The surface this binder covers is mostly helical, with a nonpolar patch of leucine, valine and methionine beside a run of histidines, alanines and an exposed tryptophan. It belongs to an MPN domain-containing protein from Sphingomonas, possibly a single domain of it. All structures here are modelled, so every effect on binding is a prediction.

Target: MFGAVGPALAAGPDRLADVLADRDAARMLKAHHRAMLWTLREAAVRGPILATRHALIHYLHHAHAFAPVETLHAFFLNTRRELIAEEAIAQGTPSALSVEPRQVLERALLLGATGLVLVHNHPSGDPTPSAADRLFTRRLATAAECLDIRLHDHLVIARDGHAAIAVHAIVPE

Starting minibinder, 70 residues in three helices: MSIQEEFAEAVARFVRKQRRRGFDLSPDDFDPDNFDPEDFLERYRDGDISLEEVEAFHRFLIRFLERRLR

The two are predicted to dock like this:
Amino acid sequence: MFGAVGPALAAGPDRLADVLADRDAARMLKAHHRAMLWTLREAAVRGPILATRHALIHYLHHAHAFAPVETLHAFFLNTRRELIAEEAIAQGTPSALSVEPRQVLERALLLGATGLVLVHNHPSGDPTPSAADRLFTRRLATAAECLDIRLHDHLVIARDGHAAIAVHAIVPE
Amino acid sequence: MSIQEEFAEAVARFVRKQRRRGFDLSPDDFDPDNFDPEDFLERYRDGDISLEEVEAFHRFLIRFLERRLR
């Protein structure tokens, strides 16, 4: 699965230096890439999240599409849908992720969040949600609603694109 | 030519292309010798650099790396 720019940039700090055989060039290019990622994230999370869905998807693709294992991230939001925190909730294997709703909701309650956006990646490159992804999303949304926490979206990110496990993709903008 | 020199030349070409398209970019925004990611982010926050410009540069950076990693 190596050979693309994404994996080289996603790897540890010395991986790009080895590939280029040039530490100074790698440092320079990583600094530029870091600035781009920081700025894309800033654009994606300024104000109400999902108000600039394109920016969020663009950021998430470059931040997560090339990760080697499935990782679930949560964006914890206030009542105005502004970001309180982004946390990695769980990691799995290249093809599986085991997570329970209480893992997400415990953090949401501790942070005082009233909204959630979930994100995870598929290392396979295929963003199509699995049956397990869909089941987890339904269970989480139901449990969150009982706690007055709204699950706004669950995004699957992969090299080949993205998908939403909605809540039927009907997002009031 | 070194990778750093190649990058500087490629940046200069990128900036000229974007300026012809109406963007207000400077080669100094991306200067390898004086580049500070935190300063770049602050310029974005201040409205000096638009999201469209950031996205354009990001695509350019990826393409530059693709040529070097082929």
């Amino acid at each position: 699965m190596f050979g693309a720019v994404g994996p080289a940039l996603a790897a540890g700090p010395d991986r790009l230096a080895d590939v280029l055989a040039d530490r100074d060039a790698a440092r320079m290019l990583k600094a530029h890439h870091r600035a781009m990622l920081w700025t894309l994230r800033e654009a994606a999370v300024r104000g109400p999240i999902l108000a600039t869905r394109h920016a969020l998807i663009h950021y998430l693709h470059h931040a997560h599409a090339f990760a080697p294992v499935e990782t679930l991230h949560a964006f914890f939001l206030n009542t105005r849908r502004e970001l309180i925190a982004e946390e990695a909730i769980a990691q799995g294997t290249p093809s599986a992720l085991s997570v329970e709703p209480r893992q997400v909701l415990e953090r949401a309650l501790l942070l005082g969040a009233t909204g959630l956006v979930l994100v995870h990646n598929h290392p396979s490159g295929d963003p199509t949600p699995s049956a397990a992804d869909r089941l987890f999303t339904r269970r989480l949304a139901t449990a969150a609603e009982c706690l007055d926490i709204r699950l706004h979206d669950h995004l699957v990110i992969a090299r080949d694109g993205h998908a939403a496990i909605a809540v039927h993709a009907i997002v009031p903008e | 030519m070194s990778i750093q020199e190649e990058f500087a030349e490629a940046v200069a070409r990128f900036v000229r292309k974007q300026r012809r398209r109406g963007f207000d970019l400077s080669p100094d925004d991306f200067d390898p010798d004086n580049f500070d990611p935190e300063d770049f982010l602050e310029r974005y926050r201040d409205g000096d650099i638009s999201l469209e410009e950031v996205e354009a540069f990001h695509r350019f950076l990826i393409r530059f790396l693709e040529r070097r990693l082929r």

Each candidate is made from, and compared with, the best design so far, called the template. Mutations are always in the binder, and the residues they contact are the target's.

## Candidate 1

Problem: Binder Ile62 and Glu66, in helix 3, both rest on target Val5. What do I62L and E66L do?

Solution: By the model, binding becomes less likely, and the template stays. Both leucines keep Val5 and Leu62 adds Phe2, but binder Ile3 loses Leu20. Extra nonpolar contact here does not guarantee a gain.

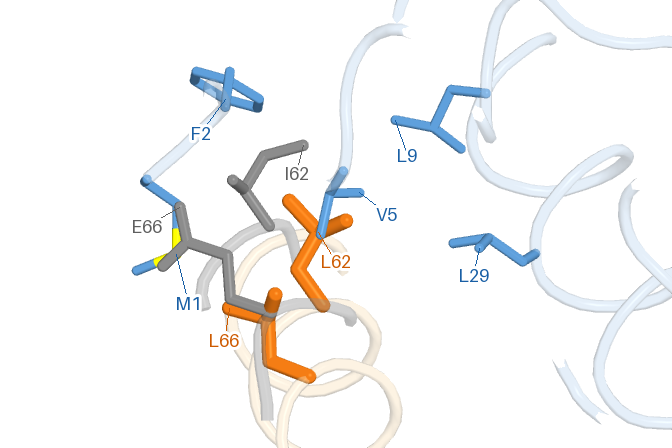
I62L and E66L near target Phe2 and Val5, with old side chains gray, new ones orange and target residues blue. Each close-up shows one of several predicted models, with close polar atoms joined by dashes; only those that persist from model to model count as bonds in the text.

## Candidate 2

Problem: Binder Ile62 touches Val5, and Leu69 touches Val5 and Val19. How do I62F and L69R fare?

Solution: The candidate is far less likely to bind, by the model, and is dropped. It has no reliable placement. A charged arginine may suit those valines poorly, though the larger ring could also be responsible.

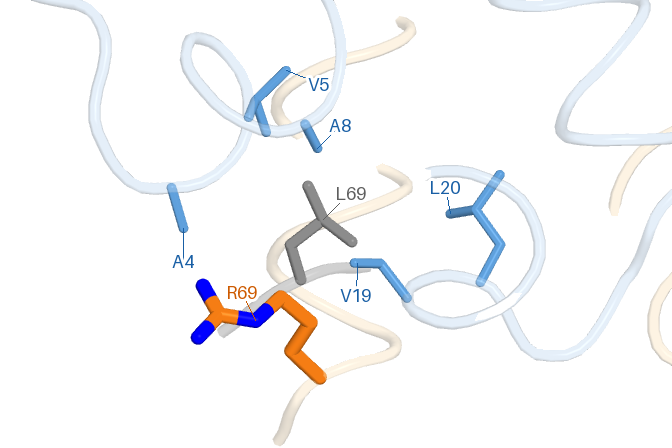
L69R beside target Val5, Val19 and Leu20.

## Candidate 3

Problem: In the binder, Pro37 meets Ala31, Ala35 and Trp38; Tyr44 meets Thr39, Glu42 and Ala43; Arg45 forms a salt bridge with Glu42; and Glu66 touches Val5. What follows from P37T, Y44R, R45L and E66K?

Solution: Predicted binding is far less likely, so the template holds. No convincing complex forms. Leucine cannot keep the salt bridge, but that is only one possible cause.

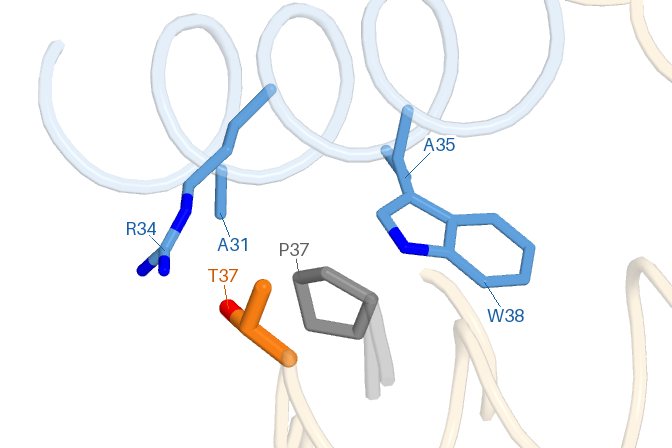
P37T among target Ala31, Ala35 and Trp38.

## Candidate 4

Problem: Consider P37N, F57D, H58Q and I62L. Binder Pro37 sits against Ala31, Ala35 and Trp38, Phe57 against His32 and Met36, His58 against Met36 and His62, and Ile62 against Val5. What happens?

Solution: The model finds binding much less likely, and the set is discarded. The binder's position is uncertain. Polar groups at 37 and 57 may be costly to bury.

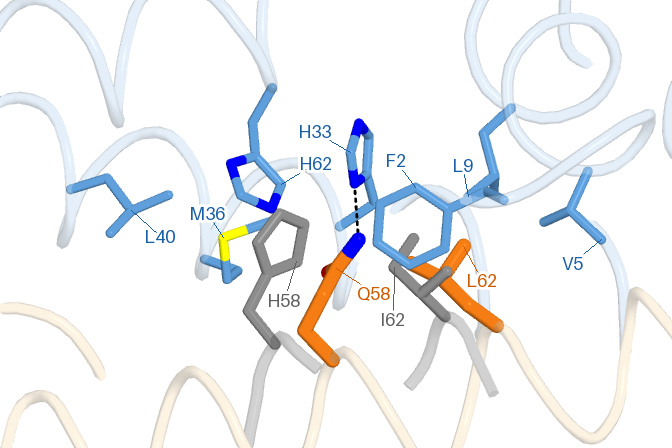
H58Q and I62L near target Val5, Met36 and His62.

## Candidate 5

Problem: Binder Ile3, in helix 1, lies on Leu20 and Ala25, while Phe57 covers His32 and Met36. What about I3F with F57S?

Solution: This pair is more likely to bind, by the model, and becomes the template. Phe3 only grazes Asp22, and Ser57 only brushes His32. The binder shifts, and its loop gains a backbone hydrogen bond from Asp29 to target His32 and a salt bridge from Asp33 to target Arg27. The benefit may come from this repositioning.

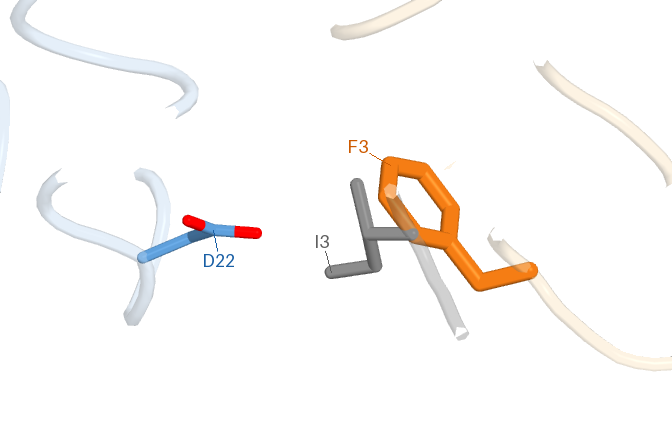
I3F near target Asp22, with the old binder laid onto the new pose.

## Candidate 6

Problem: Binder Phe3 now skims Asp22, and Phe7 has no lasting contact. Do F3I and F7Y matter?

Solution: The modelled likelihood of binding is about the same, and the template is kept. Ile3 makes no stable contact, and Tyr7 just reaches Met28. In this pose, both positions seem peripheral.

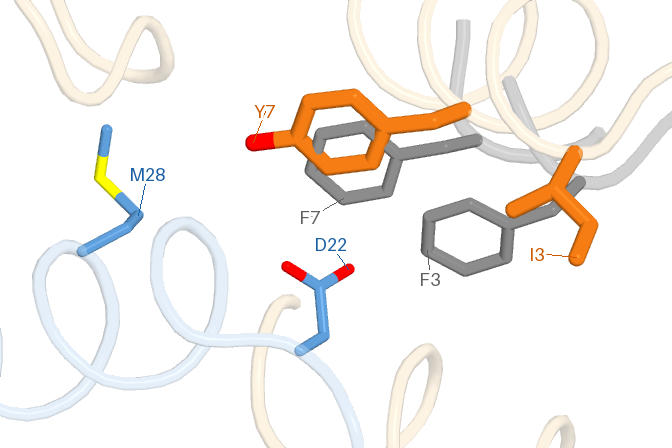
F3I and F7Y with target Asp22 and Met28.

## Candidate 7

Problem: Binder Phe30 leans on His32, and Pro37 on Ala31, Ala35 and Trp38. Arg45 pairs with Glu42, while Glu55 touches Met36 and Leu40 and hydrogen-bonds to target His58. What comes of F30Y, P37E, R45N and E55D?

Solution: Binding is far less likely in the model, and nothing carries forward. No dependable pose emerges. A charge facing alanines and a broken salt bridge are both plausible culprits.

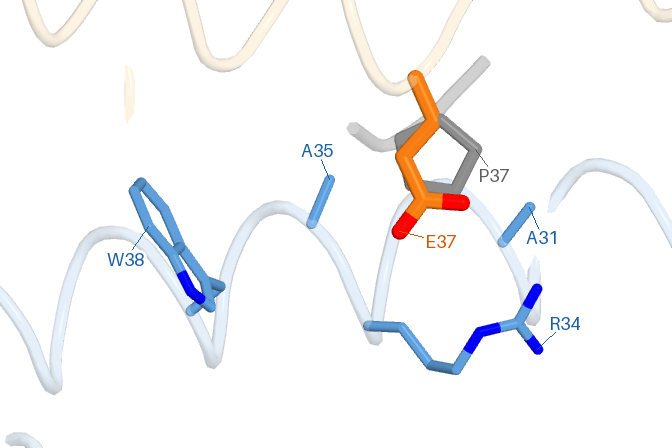
P37E facing target Ala31, Ala35 and Trp38.

## Candidate 8

Problem: Binder Gln4 has no regular partner, and Leu61 nestles against Met28, Leu29 and His32. How do Q4K and L61F compare?

Solution: They leave the binder much less likely to bind, by the model, and are set aside. Lys4 grazes Asp24, and Phe61 keeps Leu29 and His32 without Met28. Binder Phe40, Leu51 and Glu55 also lose contacts, so the ring may fit awkwardly among these neighbors.

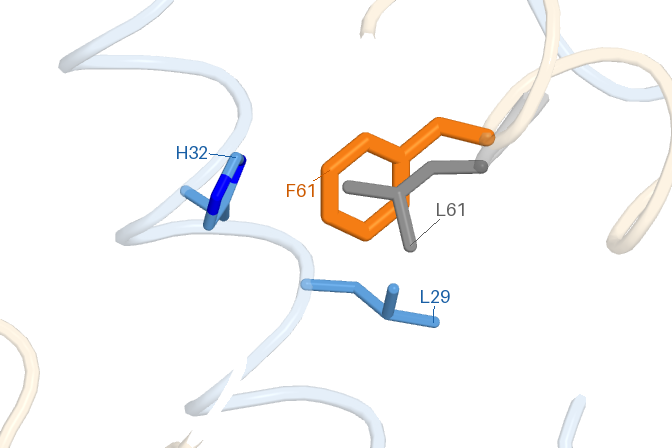
L61F against target Leu29 and His32, with the old binder laid onto the new pose.

## Candidate 9

Problem: Binder Ser26 has no consistent contact. Pro32 lies on Asp24 and Met28, with a backbone hydrogen bond to Arg27. Tyr44 touches Thr39 and hydrogen-bonds to Arg46, and Glu66 touches Val5 and bonds to the Gly3 backbone. What do S26D, P32A, Y44L and E66R do?

Solution: The prediction is that binding is far less likely; the template remains. The pose is unresolved. Losing the tyrosine hydroxyl or the proline's stiffening of the loop could contribute.

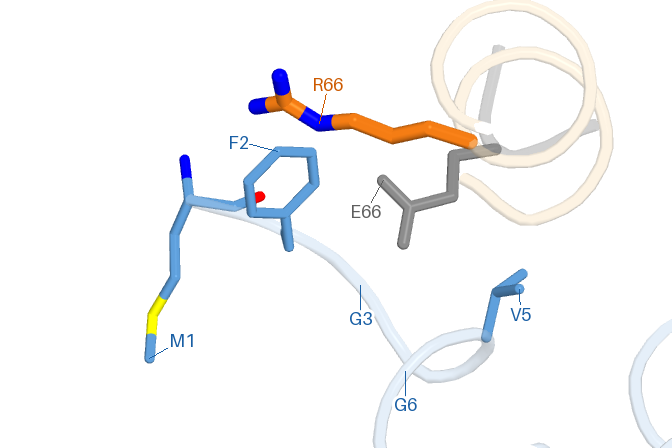
E66R near target Gly3 and Val5, with the variant laid onto the earlier pose.

## Candidate 10

Problem: Binder Leu61 contacts Met28, Leu29 and His32, and Glu66 contacts Val5 and the Gly3 backbone. What if L61F accompanies E66L?

Solution: Again the model makes binding far less likely, and the pair is dropped. It yields no trustworthy pose. Leucine cannot supply glutamate's hydrogen bond, though the two effects are inseparable.

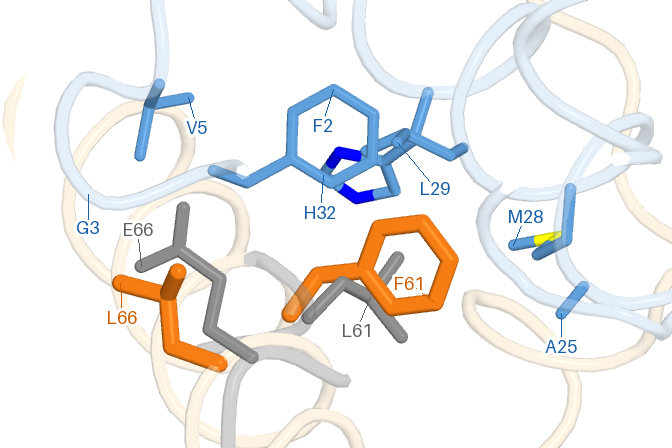
L61F and E66L with target Gly3, Val5, Leu29 and His32.

## Candidate 11

Problem: Binder Phe3 brushes Asp22, and Leu51 rests on Thr39 and Leu40. How do F3Y and L51F fare?

Solution: The result is less likely to bind, by the model, so the template stands. Tyr3 lightly meets Asp22 and Ala25. Phe51 adds target His58, while binder Glu55 loses both that histidine and Leu40, suggesting that the ring displaces a neighbor.

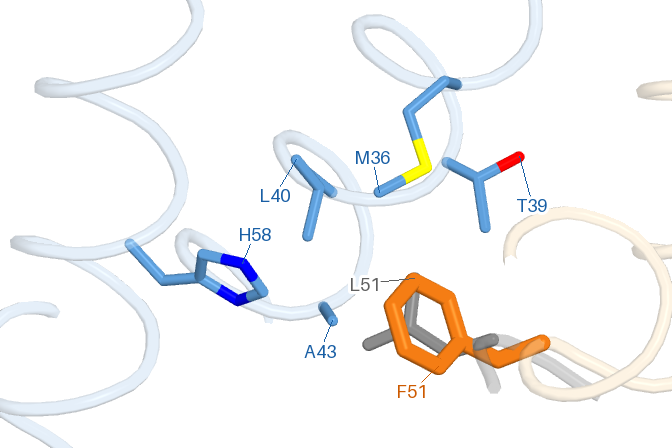
L51F beside target Thr39, Leu40 and His58.

## Candidate 12

Problem: Along binder helix 3, Ser57 skims His32; His58 touches His32, His33 and Met36, hydrogen-bonding to His33; Leu61 meets Met28, Leu29 and His32; and Ile62 meets Leu29. What follows from S57F, H58S, L61F and I62L?

Solution: By the model, binding is more likely, and this becomes the template. The binder shifts, giving up the loop bonds from its Asp29 and Asp33. Phe57 covers His32 and Met36, and Ser58 hydrogen-bonds to target His58 and His62. Phe61 spans Leu29, His32, His33 and His62, while Leu62 reaches His62 and Phe66. Binder Phe3 also settles onto Leu20, Ala25 and Leu29.

The small serine may make room for Phe61, which would explain why that ring does poorly in candidates 8 and 10. No mutation can take the credit alone.

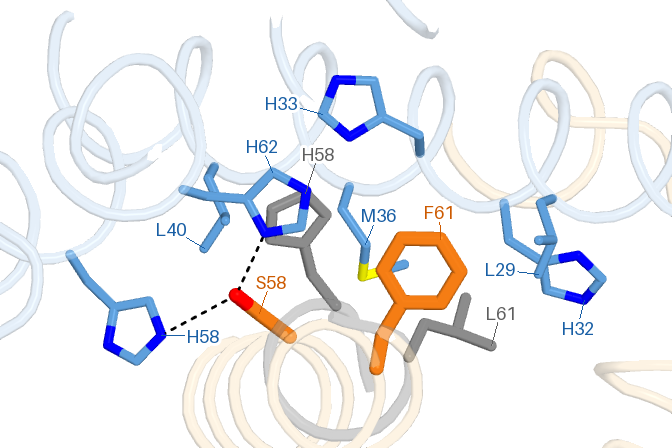
H58S and L61F among target His32, His33, His58 and His62, with the old binder laid onto the new pose.

## Candidate 13

Problem: Binder Phe3 now contacts Leu20, Ala25, Met28 and Leu29, and Leu65 contacts Val5, Leu9 and Leu29. What do F3L and L65Y change?

Solution: Predicted binding becomes much less likely, and neither is kept. Leu3 retains only Ala25, Tyr65 retains only Leu29, and binder Gln4 and Phe7 lose contacts too. In this pose, leucine may be too small at 3, and tyrosine too bulky or polar at 65.

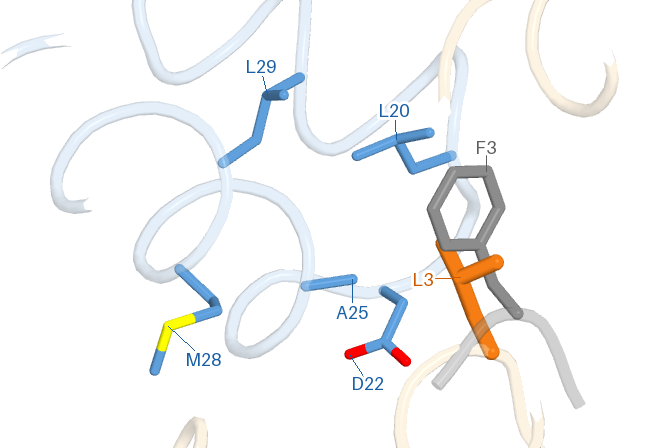
F3L near target Leu20, Ala25, Met28 and Leu29.

## Candidate 14

Problem: Take F3Y, V54H, E55Q and R70K. Binder Phe3 lies on Leu20, Ala25, Met28 and Leu29, and Val54 on Met36, Thr39 and Leu40. Glu55 touches target His58 with a backbone hydrogen bond, and Arg70 grazes Met1. What happens?

Solution: This candidate is far less likely to bind, by the model, and is not adopted. Its placement is unclear. The mutations at 3 and 54 put polar groups into largely nonpolar surroundings, a possible cost.

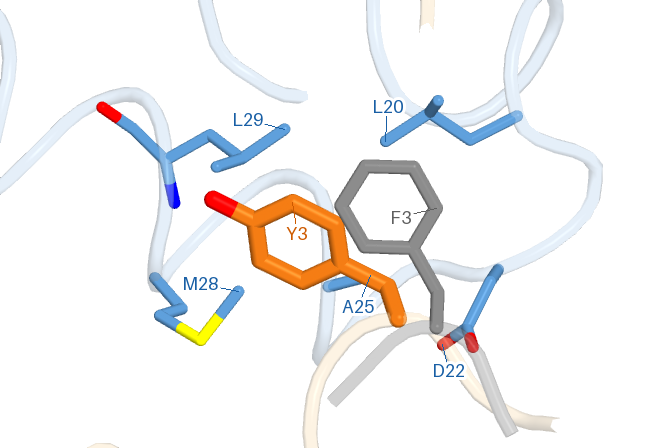
F3Y near target Leu20, Met28 and Leu29, with the variant laid onto the earlier pose.

## Candidate 15

Problem: Binder Glu38 touches Trp38, Leu51 touches Ala43, Ser58 hydrogen-bonds to target His58 and His62, and Glu66 touches Phe2. What about E38L, L51T, S58A and E66L?

Solution: The model rates binding far less likely, leaving the template unchanged. No credible pose appears. Alanine lacks serine's hydrogen-bonding hydroxyl, although the other mutations may matter too.

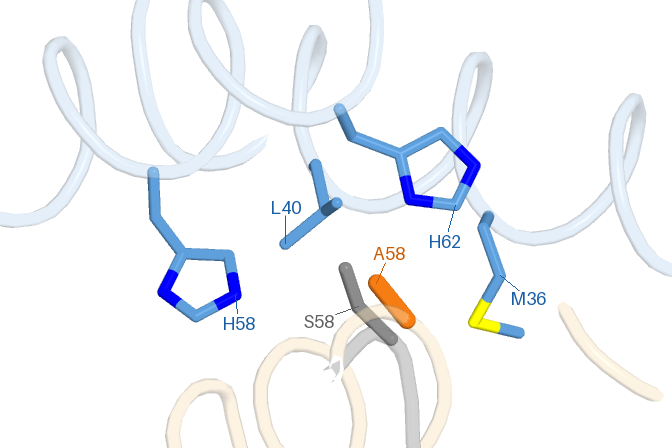
S58A near target His58 and His62, with the variant laid onto the earlier pose.

## What the target wants

Candidate 12 is the best overall, with a confidently modelled interface, and is predicted to be far more likely to bind than the start. It carries I3F, H58S, L61F and I62L, with Phe57 restored.

Final binder: MSFQEEFAEAVARFVRKQRRRGFDLSPDDFDPDNFDPEDFLERYRDGDISLEEVEAFSRFFLRFLERRLR

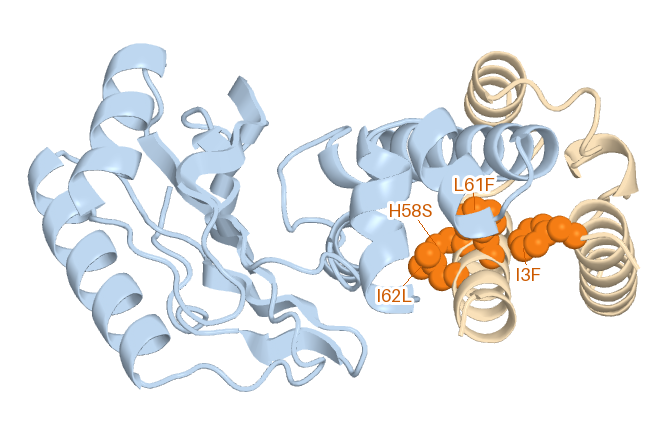
The final complex, with the target pale blue, the binder pale orange and side chains that differ from the start as orange spheres.

The predictions favor nonpolar cover for the target's Val5, Leu9, Leu20, Met28 and Leu29, supplied by binder Phe3, Phe7, Leu65 and Leu69. At the target's histidines, they favor a combination on the binder: aromatic rings at 57 and 61, a small hydrogen-bonding serine at 58, and leucine at 62. Further along, binder Pro37 and Val54 provide compact nonpolar contacts, while Tyr44 and Arg45 give polar partners to target Arg46 and Glu42.

The predictions disfavor designs with polar replacements at binder positions 37, 54, 65 or 69, without Tyr44, Arg45 or Glu66, or with Phe61 introduced while its neighbors stay unchanged. Every candidate combines mutations, so these preferences are inferences that depend on the pose.